# Binder mutations against a Lactococcus flavodoxin domain-containing protein

The target is a flavodoxin domain-containing protein from Lactococcus, possibly just one domain of it.

Target sequence: MNTLIAYAGKTGNTTKCARRLAIRLKNVTLIDLNVEEVSPKDFDAVIVASPVYSHKFERSVQIFLRTYQNILENKLFAAFVTMV

Starting minibinder: MTLAEALRALAEALEQVEELAEERGGLARASITIVDDDGEWVPIKAQGRDREAIRELAEVILEEAEELEAS

Predicted starting complex, target first:
Amino acid sequence: MNTLIAYAGKTGNTTKCARRLAIRLKNVTLIDLNVEEVSPKDFDAVIVASPVYSHKFERSVQIFLRTYQNILENKLFAAFVTMV
Amino acid sequence: MTLAEALRALAEALEQVEELAEERGGLARASITIVDDDGEWVPIKAQGRDREAIRELAEVILEEAEELEAS
């Protein structure tokens, strides 16, 4: 199973969480959405991690989810938030 | 909400998706809302159809949460 972990590296807690999960999972591609663009198309599983601002995902995460919603809607997908 | 609490909630959401996918025989979705110490609602979402893949992911996430709690 190849896994994409896509996160917003704006806060240290989100980055730390994403890195810890990436160490635990096999076959992981770890992408900071504030630095790189990635398509989820060829991944078996997609995890999205974001800080929360006023009950919203961070902007780069929102753009990623909107851009790829048709691909993501039928995948193994999980999204979670971290608080600062 | 601690990182360990967030990861436990994510694993729980995935476990719910595994159960629903078995019952439905297809894609299932689950959401869990956690109320933090400030009374704010924190959403966690999961979905999937392949029970073995869902279970594998949930197990890894739960293990990480347990290690954080033990450290």

Every structure and outcome here comes from computational prediction, with no affinity measured.

## Candidate 1

The binder's second helix receives isoleucine in place of Glu56 and aspartate in place of Glu63. The glutamates only graze target Met1 and Arg24, respectively. In this mutant, predicted binding is greatly diminished. No reliable pose emerges, and the faint original contacts do not explain the loss.

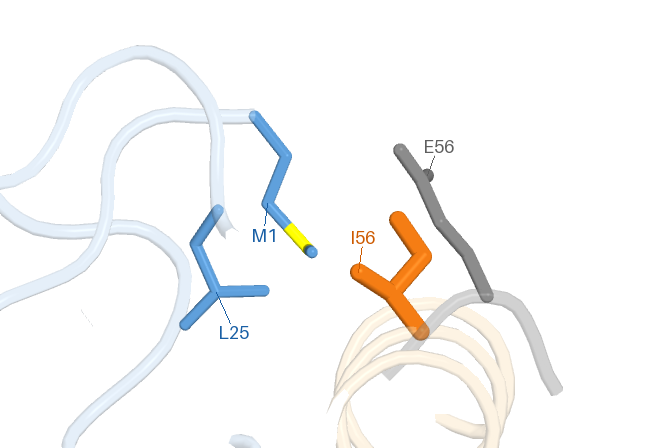
Isoleucine in place of Glu56, overlaid on the earlier pose near target Met1 and Leu25, with the old side chain gray, the new orange and target residues blue. Dashes in these pictures mark polar contacts in a single prediction; only those that persist from model to model count as bonds in the text.

## Candidate 2

Serine in place of Glu52 and lysine in place of Ala53 alter the same helix. Glu52 has no steady partner, while Ala53 brushes target Met1 and Leu76. The mutations leave the modelled hold far looser than in the current lead, still the starting design. The pose is uncertain, but lysine's charge may sit badly beside those nonpolar residues.

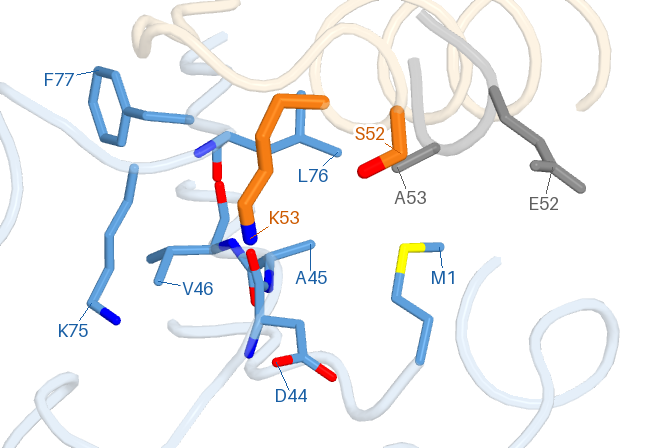
Lysine in place of Ala53 and serine in place of Glu52, overlaid on the earlier pose near target Met1 and Leu76.

## Candidate 3

The binder takes isoleucine in place of Met1, tyrosine in place of Leu57 and arginine in place of Glu67. Its Met1 touches target Met83, Leu57 nestles against target Leu25, Ile47 and Leu76, and Glu67 forms a salt bridge with target Arg24. Modelled with the target, the variant is seemingly a weaker binder. It has no dependable pose; tyrosine may crowd the hydrophobic patch, and arginine may repel target Arg24.

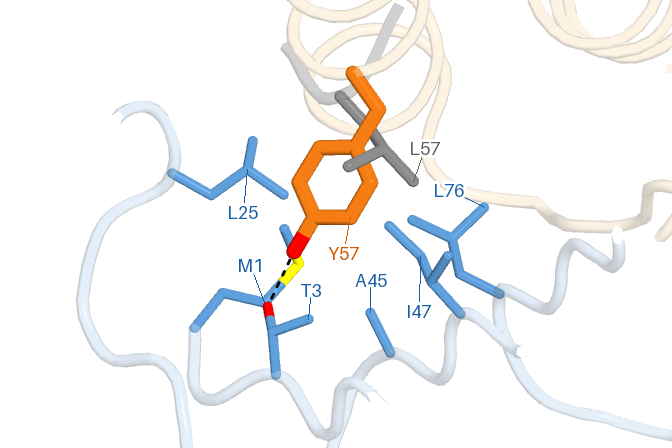
Tyrosine in place of Leu57, with target Leu25, Ile47 and Leu76.

## Candidate 4

This candidate has isoleucine in place of Leu10, threonine in place of Glu56 and aspartate in place of Glu67. Leu10, in the first helix, rests on target Phe80; Glu56 skims target Met1, and Glu67 pairs with target Arg24. In this variant, the predicted bond with the target is weaker than in the current lead. Its placement is unclear, but branching near the backbone may strain both helices, and aspartate may be too short for the salt bridge.

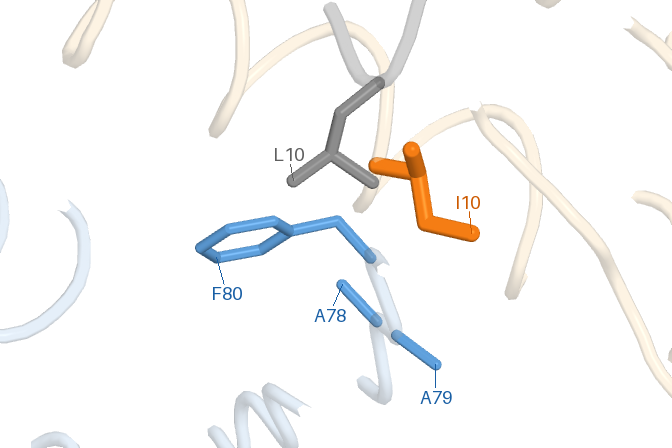
Isoleucine in place of Leu10, with target Ala78, Ala79 and Phe80.

## Candidate 5

Consider phenylalanine in place of Pro43, in the second strand, and leucine in place of Ala53. Pro43 hardly reaches target Val81, and Ala53 grazes target Met1 and Leu76. The pair is predicted to improve binding greatly, and this candidate becomes the current lead.

Binder Phe43 makes a backbone hydrogen bond with target Val81 and leans on target Met83, while Leu53 meets target Met1. Binder Trp41 gains a backbone bond with target Met83, though a few contacts elsewhere lapse. Proline lacks an amide hydrogen, so replacing it plausibly extends the strand pairing. Leucine may also suit its nonpolar neighbours better than lysine does; neither mutation is tested alone.

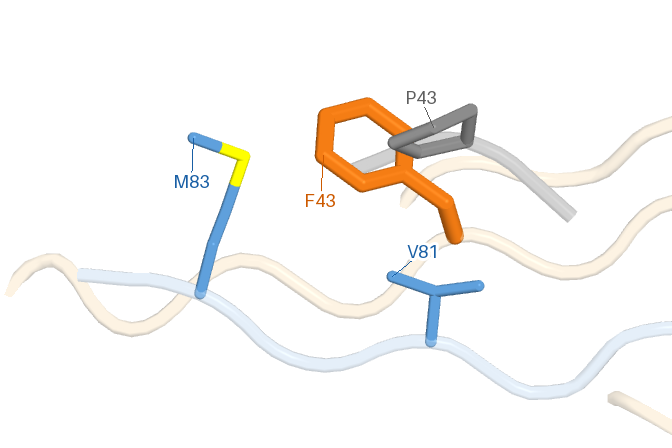
Phenylalanine in place of Pro43, with target Val81 and Met83.

## Candidate 6

Next come serine in place of Gly39 and glycine in place of Glu64. Gly39 brushes target Met83 and Val84, and Glu64 forms salt bridges with target Arg20 and Arg24. This binder is expected to bind far less avidly than the current lead. No trustworthy pose results, but glycine cannot make those bridges and may destabilize the second helix.

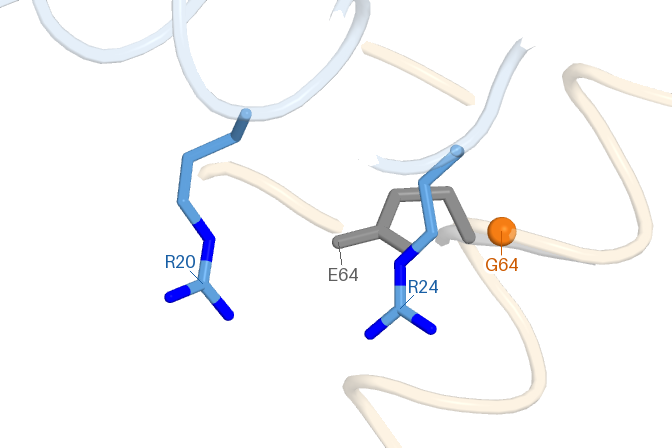
Glycine in place of Glu64, with target Arg20 and Arg24.

## Candidate 7

The second strand takes proline in place of Trp41, glutamate in place of Phe43 and phenylalanine in place of Lys45. The originals bond backbone to backbone with target Met83, Val81 and Ala79, respectively. The mutant's computed binding is sharply diminished. Its pose is unresolved; proline probably disrupts the pairing, and glutamate may be a poor neighbour for target Met83.

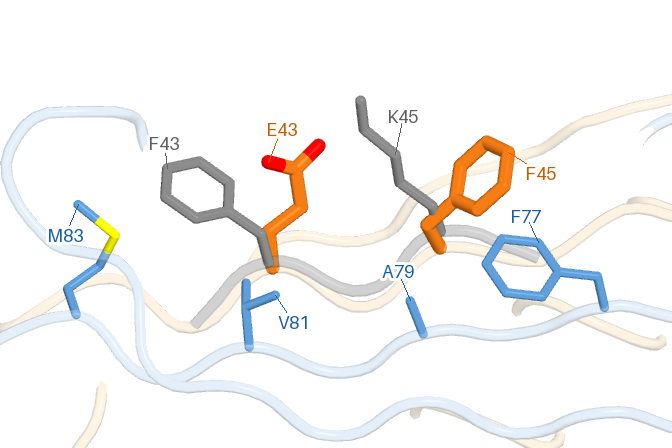
Phenylalanine in place of Lys45 and glutamate in place of Phe43, with target Ala79, Val81 and Met83.

## Candidate 8

The mutations are alanine in place of Leu3, isoleucine in place of Ala6 and phenylalanine in place of Leu27. In the first helix, Leu3 contacts target Lys16 and Cys17, and Ala6 contacts target Phe80. From a loop, Leu27 grazes target Glu73 and Asn74. The changes leave the predicted hold much tighter, and all three pass into the current lead.

Binder Ala3 still touches target Lys16, Ile6 spans target Asn13, Cys17 and Phe80, and Phe27 lies against target Asn74. Binder Met1 gains a hydrogen bond to target Asn13, and Leu10 regains contact with target Phe80. Isoleucine may fill the space between the target's helix and strand, although the credit cannot be divided.

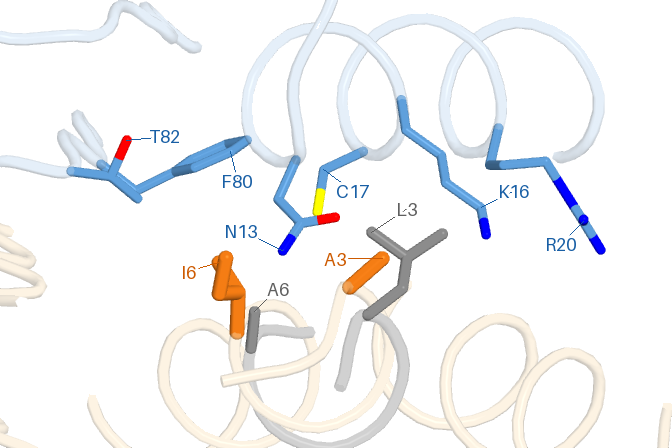
Alanine in place of Leu3 and isoleucine in place of Ala6, with target Asn13, Lys16, Cys17 and Phe80.

## Candidate 9

This candidate carries glutamate in place of Trp41, serine in place of Val60 and alanine in place of Glu63. Trp41 pairs with and rests on target Met83, Val60 contacts target Arg24 and Leu25, and Glu63 makes a backbone hydrogen bond to target Arg24. The modelled variant seems no different as a binder, so the current lead stays. Binder Glu41 keeps the backbone bond, while Ser60 and Ala63 only skim the target, suggesting that the old side chains contribute little.

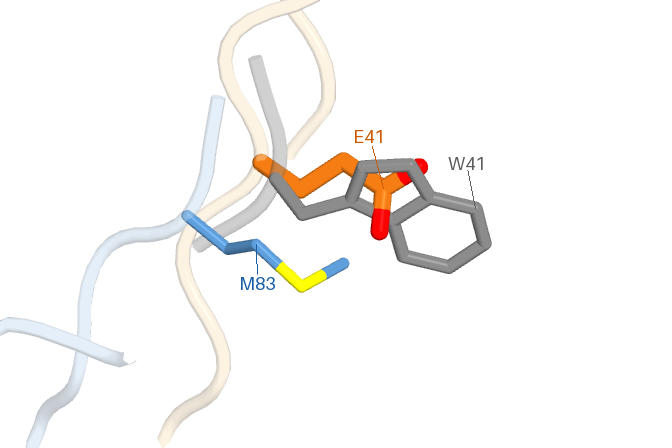
Glutamate in place of Trp41, with target Met83.

## Candidate 10

Here the binder has arginine in place of Leu10 and threonine in place of Leu57. Leu10 sits on target Phe80, and Leu57 on target Met1, Ile47 and Leu76. In this variant, the computed association is far weaker than in the current lead. No convincing pose appears; charged or small polar side chains probably serve these hydrophobic patches poorly.

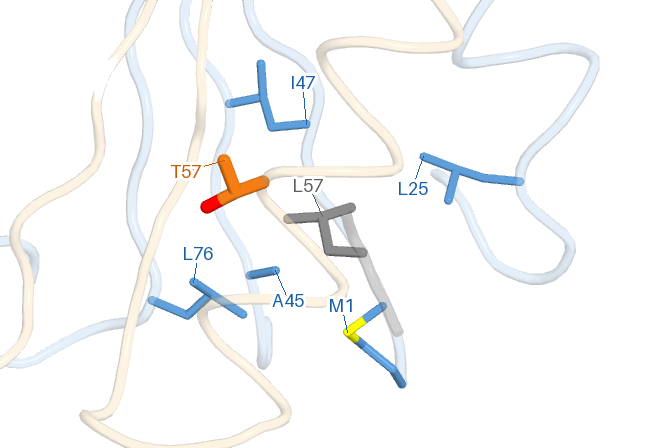
Threonine in place of Leu57, overlaid on the earlier pose near target Met1, Ile47 and Leu76.

## Candidate 11

Consider glutamine in place of Ala3, which touches target Lys16, and threonine in place of Val42, which grazes target Val81 and Thr82. Together they are predicted to worsen binding considerably. Binder Gln3 meets target Asn13 instead, Gln47 loses its bond to target Lys75, and Glu64 leaves target Leu21. These distant losses suggest that the binder shifts, through either mutation or both.

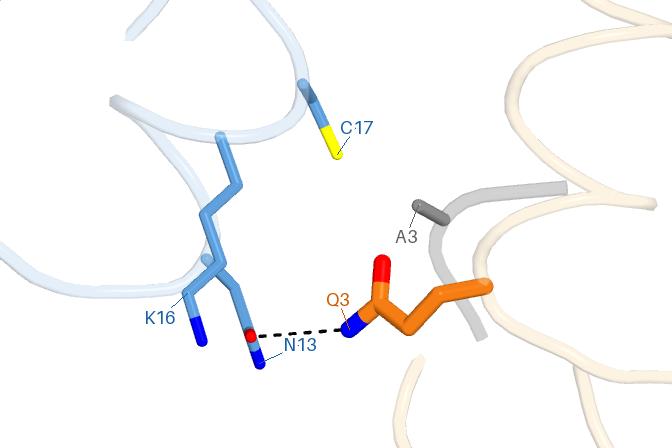
Glutamine in place of Ala3, with target Asn13, Lys16 and Cys17.

## Candidate 12

The helices receive leucine in place of Ile6, lysine in place of Leu14 and threonine in place of Leu57. Ile6 contacts target Asn13, Cys17 and Phe80, Leu14 brushes target Leu76, and Leu57 covers target Met1, Ile47 and Leu76. By prediction, this binder should bind much less avidly than the current lead. It cannot be placed reliably. Threonine at 57 is again a suspect, though either other mutation could disturb the first helix's packing.

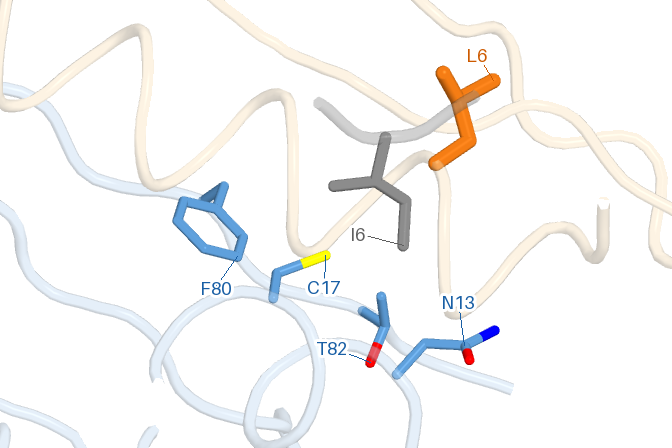
Leucine in place of Ile6, overlaid on the earlier pose near target Asn13, Cys17 and Phe80.

## Candidate 13

Threonine in place of Val17 accompanies glutamate in place of Trp41. Val17 has no lasting target contact, whereas Trp41 pairs with target Met83. The mutant's predicted binding is essentially preserved, and the current lead is kept. Binder Glu41 retains both the backbone bond and the packing with target Met83, again suggesting that tryptophan's ring is dispensable.

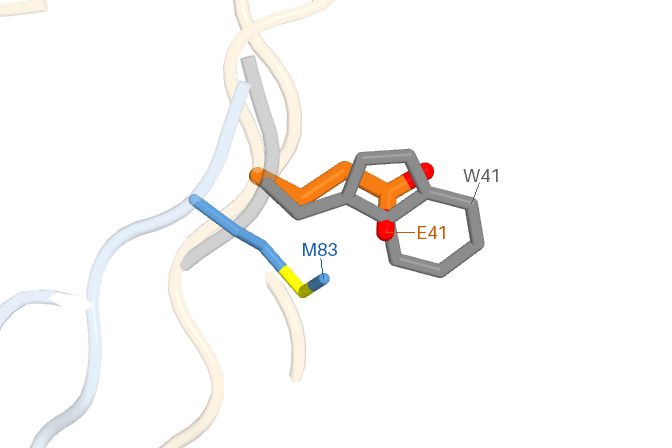
Glutamate in place of Trp41, beside target Met83.

## Candidate 14

The second strand gets leucine in place of Phe43, histidine in place of Ile44 and glutamate in place of Lys45. Phe43 contacts target Val81 and Met83, Ile44 rests on target Phe80, and Lys45 pairs with target Ala79. The mutations leave the modelled hold far looser than in the current lead. The pose is indeterminate. All three replacements can still form backbone bonds, so poorer packing or a less stable strand may be responsible.

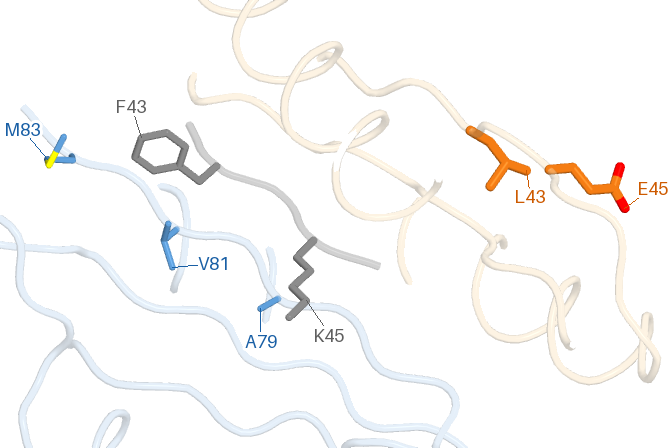
Leucine in place of Phe43 and glutamate in place of Lys45, overlaid on the earlier pose near target Ala79, Val81 and Met83.

## Candidate 15

The same strand takes methionine in place of Val42 and tryptophan in place of Ala46. Val42 lightly touches target Val81 and Thr82, as Ala46 does target Phe77 and Ala78. In the model, this variant appears a much weaker binder. It finds no clear pose, perhaps because the larger side chains lack room.

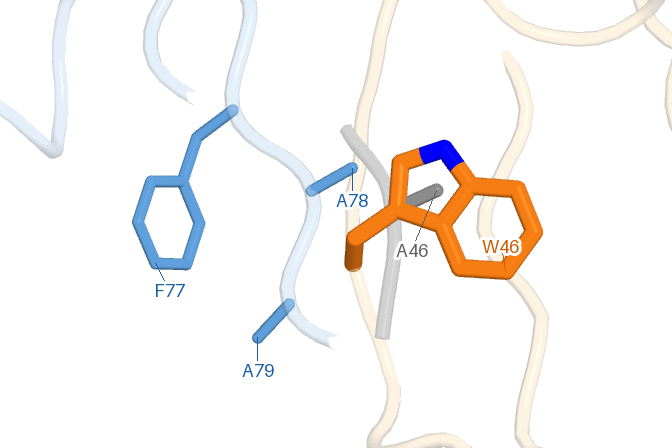
Tryptophan in place of Ala46, with target Phe77, Ala78 and Ala79.

## Candidate 16

The binder receives phenylalanine in place of Gln47 and valine in place of Gly48. Gln47 hydrogen-bonds to the backbone of target Leu72, Glu73 and Lys75 and pairs with target Phe77; Gly48 grazes target Lys75 and Leu76. In this variant, the predicted attachment is far weaker than in the current lead.

Binder Phe47 only brushes target Lys75 and Leu76, and Val48 has no steady partner. Among other shifts, binder Trp41 loses its backbone bond with target Met83. Phenylalanine cannot supply the hydrogen bonds of glutamine's side chain, a likely cause, though valine may also distort the strand.

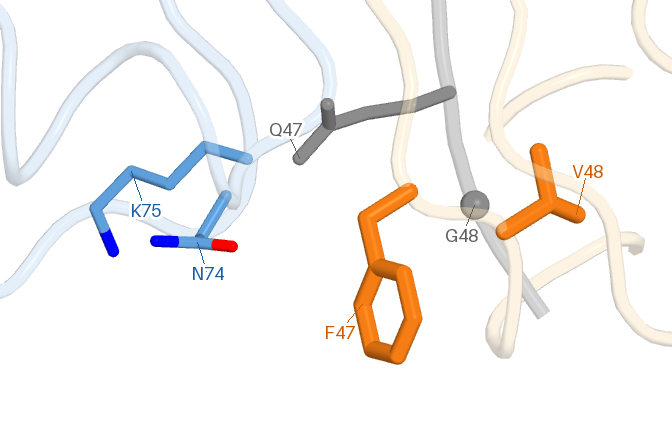
Phenylalanine in place of Gln47 and valine in place of Gly48 near target Asn74 and Lys75, with the old binder overlaid on the new pose.

## What this target wants

The best predicted design is candidate 8, which adds Ala3, Ile6 and Phe27 to the Phe43 and Leu53 of candidate 5.

Final sequence: MTAAEILRALAEALEQVEELAEERGGFARASITIVDDDGEWVFIKAQGRDRELIRELAEVILEEAEELEAS

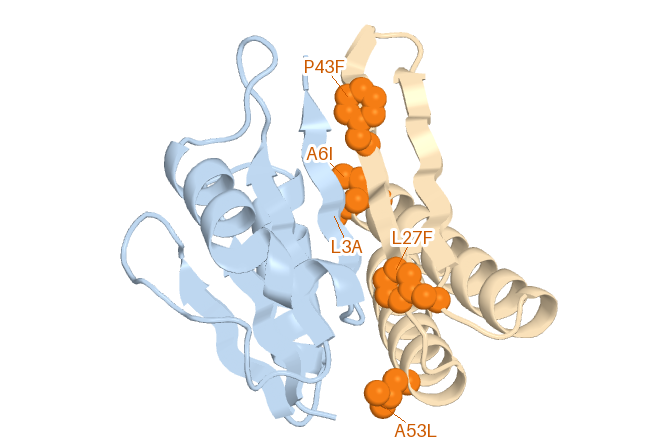
The whole final complex, with the target pale blue, the binder pale orange and side chains that differ from the start as orange spheres.

The predictions favor a binder strand whose positions 41, 43, 45 and 47 pair with target Met83, Val81, Ala79 and Phe77. Phenylalanine suits 43, glutamine at 47 adds side-chain hydrogen bonds, and 41 accepts tryptophan or glutamate.

They also favor hydrophobic side chains alongside: binder Ile6, Leu10 and Ile44 around target Phe80, and binder Leu53 and Leu57 on the patch formed by target Met1, Ile47 and Leu76. An acidic residue at binder position 64 complements target Arg20 and Arg24.

They disfavor proline in the paired strand, polar replacements at these hydrophobic contacts, extra bulk at binder positions 42, 46 and 48, and loss of binder Gln47 or Glu64. Because every candidate combines mutations, each preference for a single position remains an inference.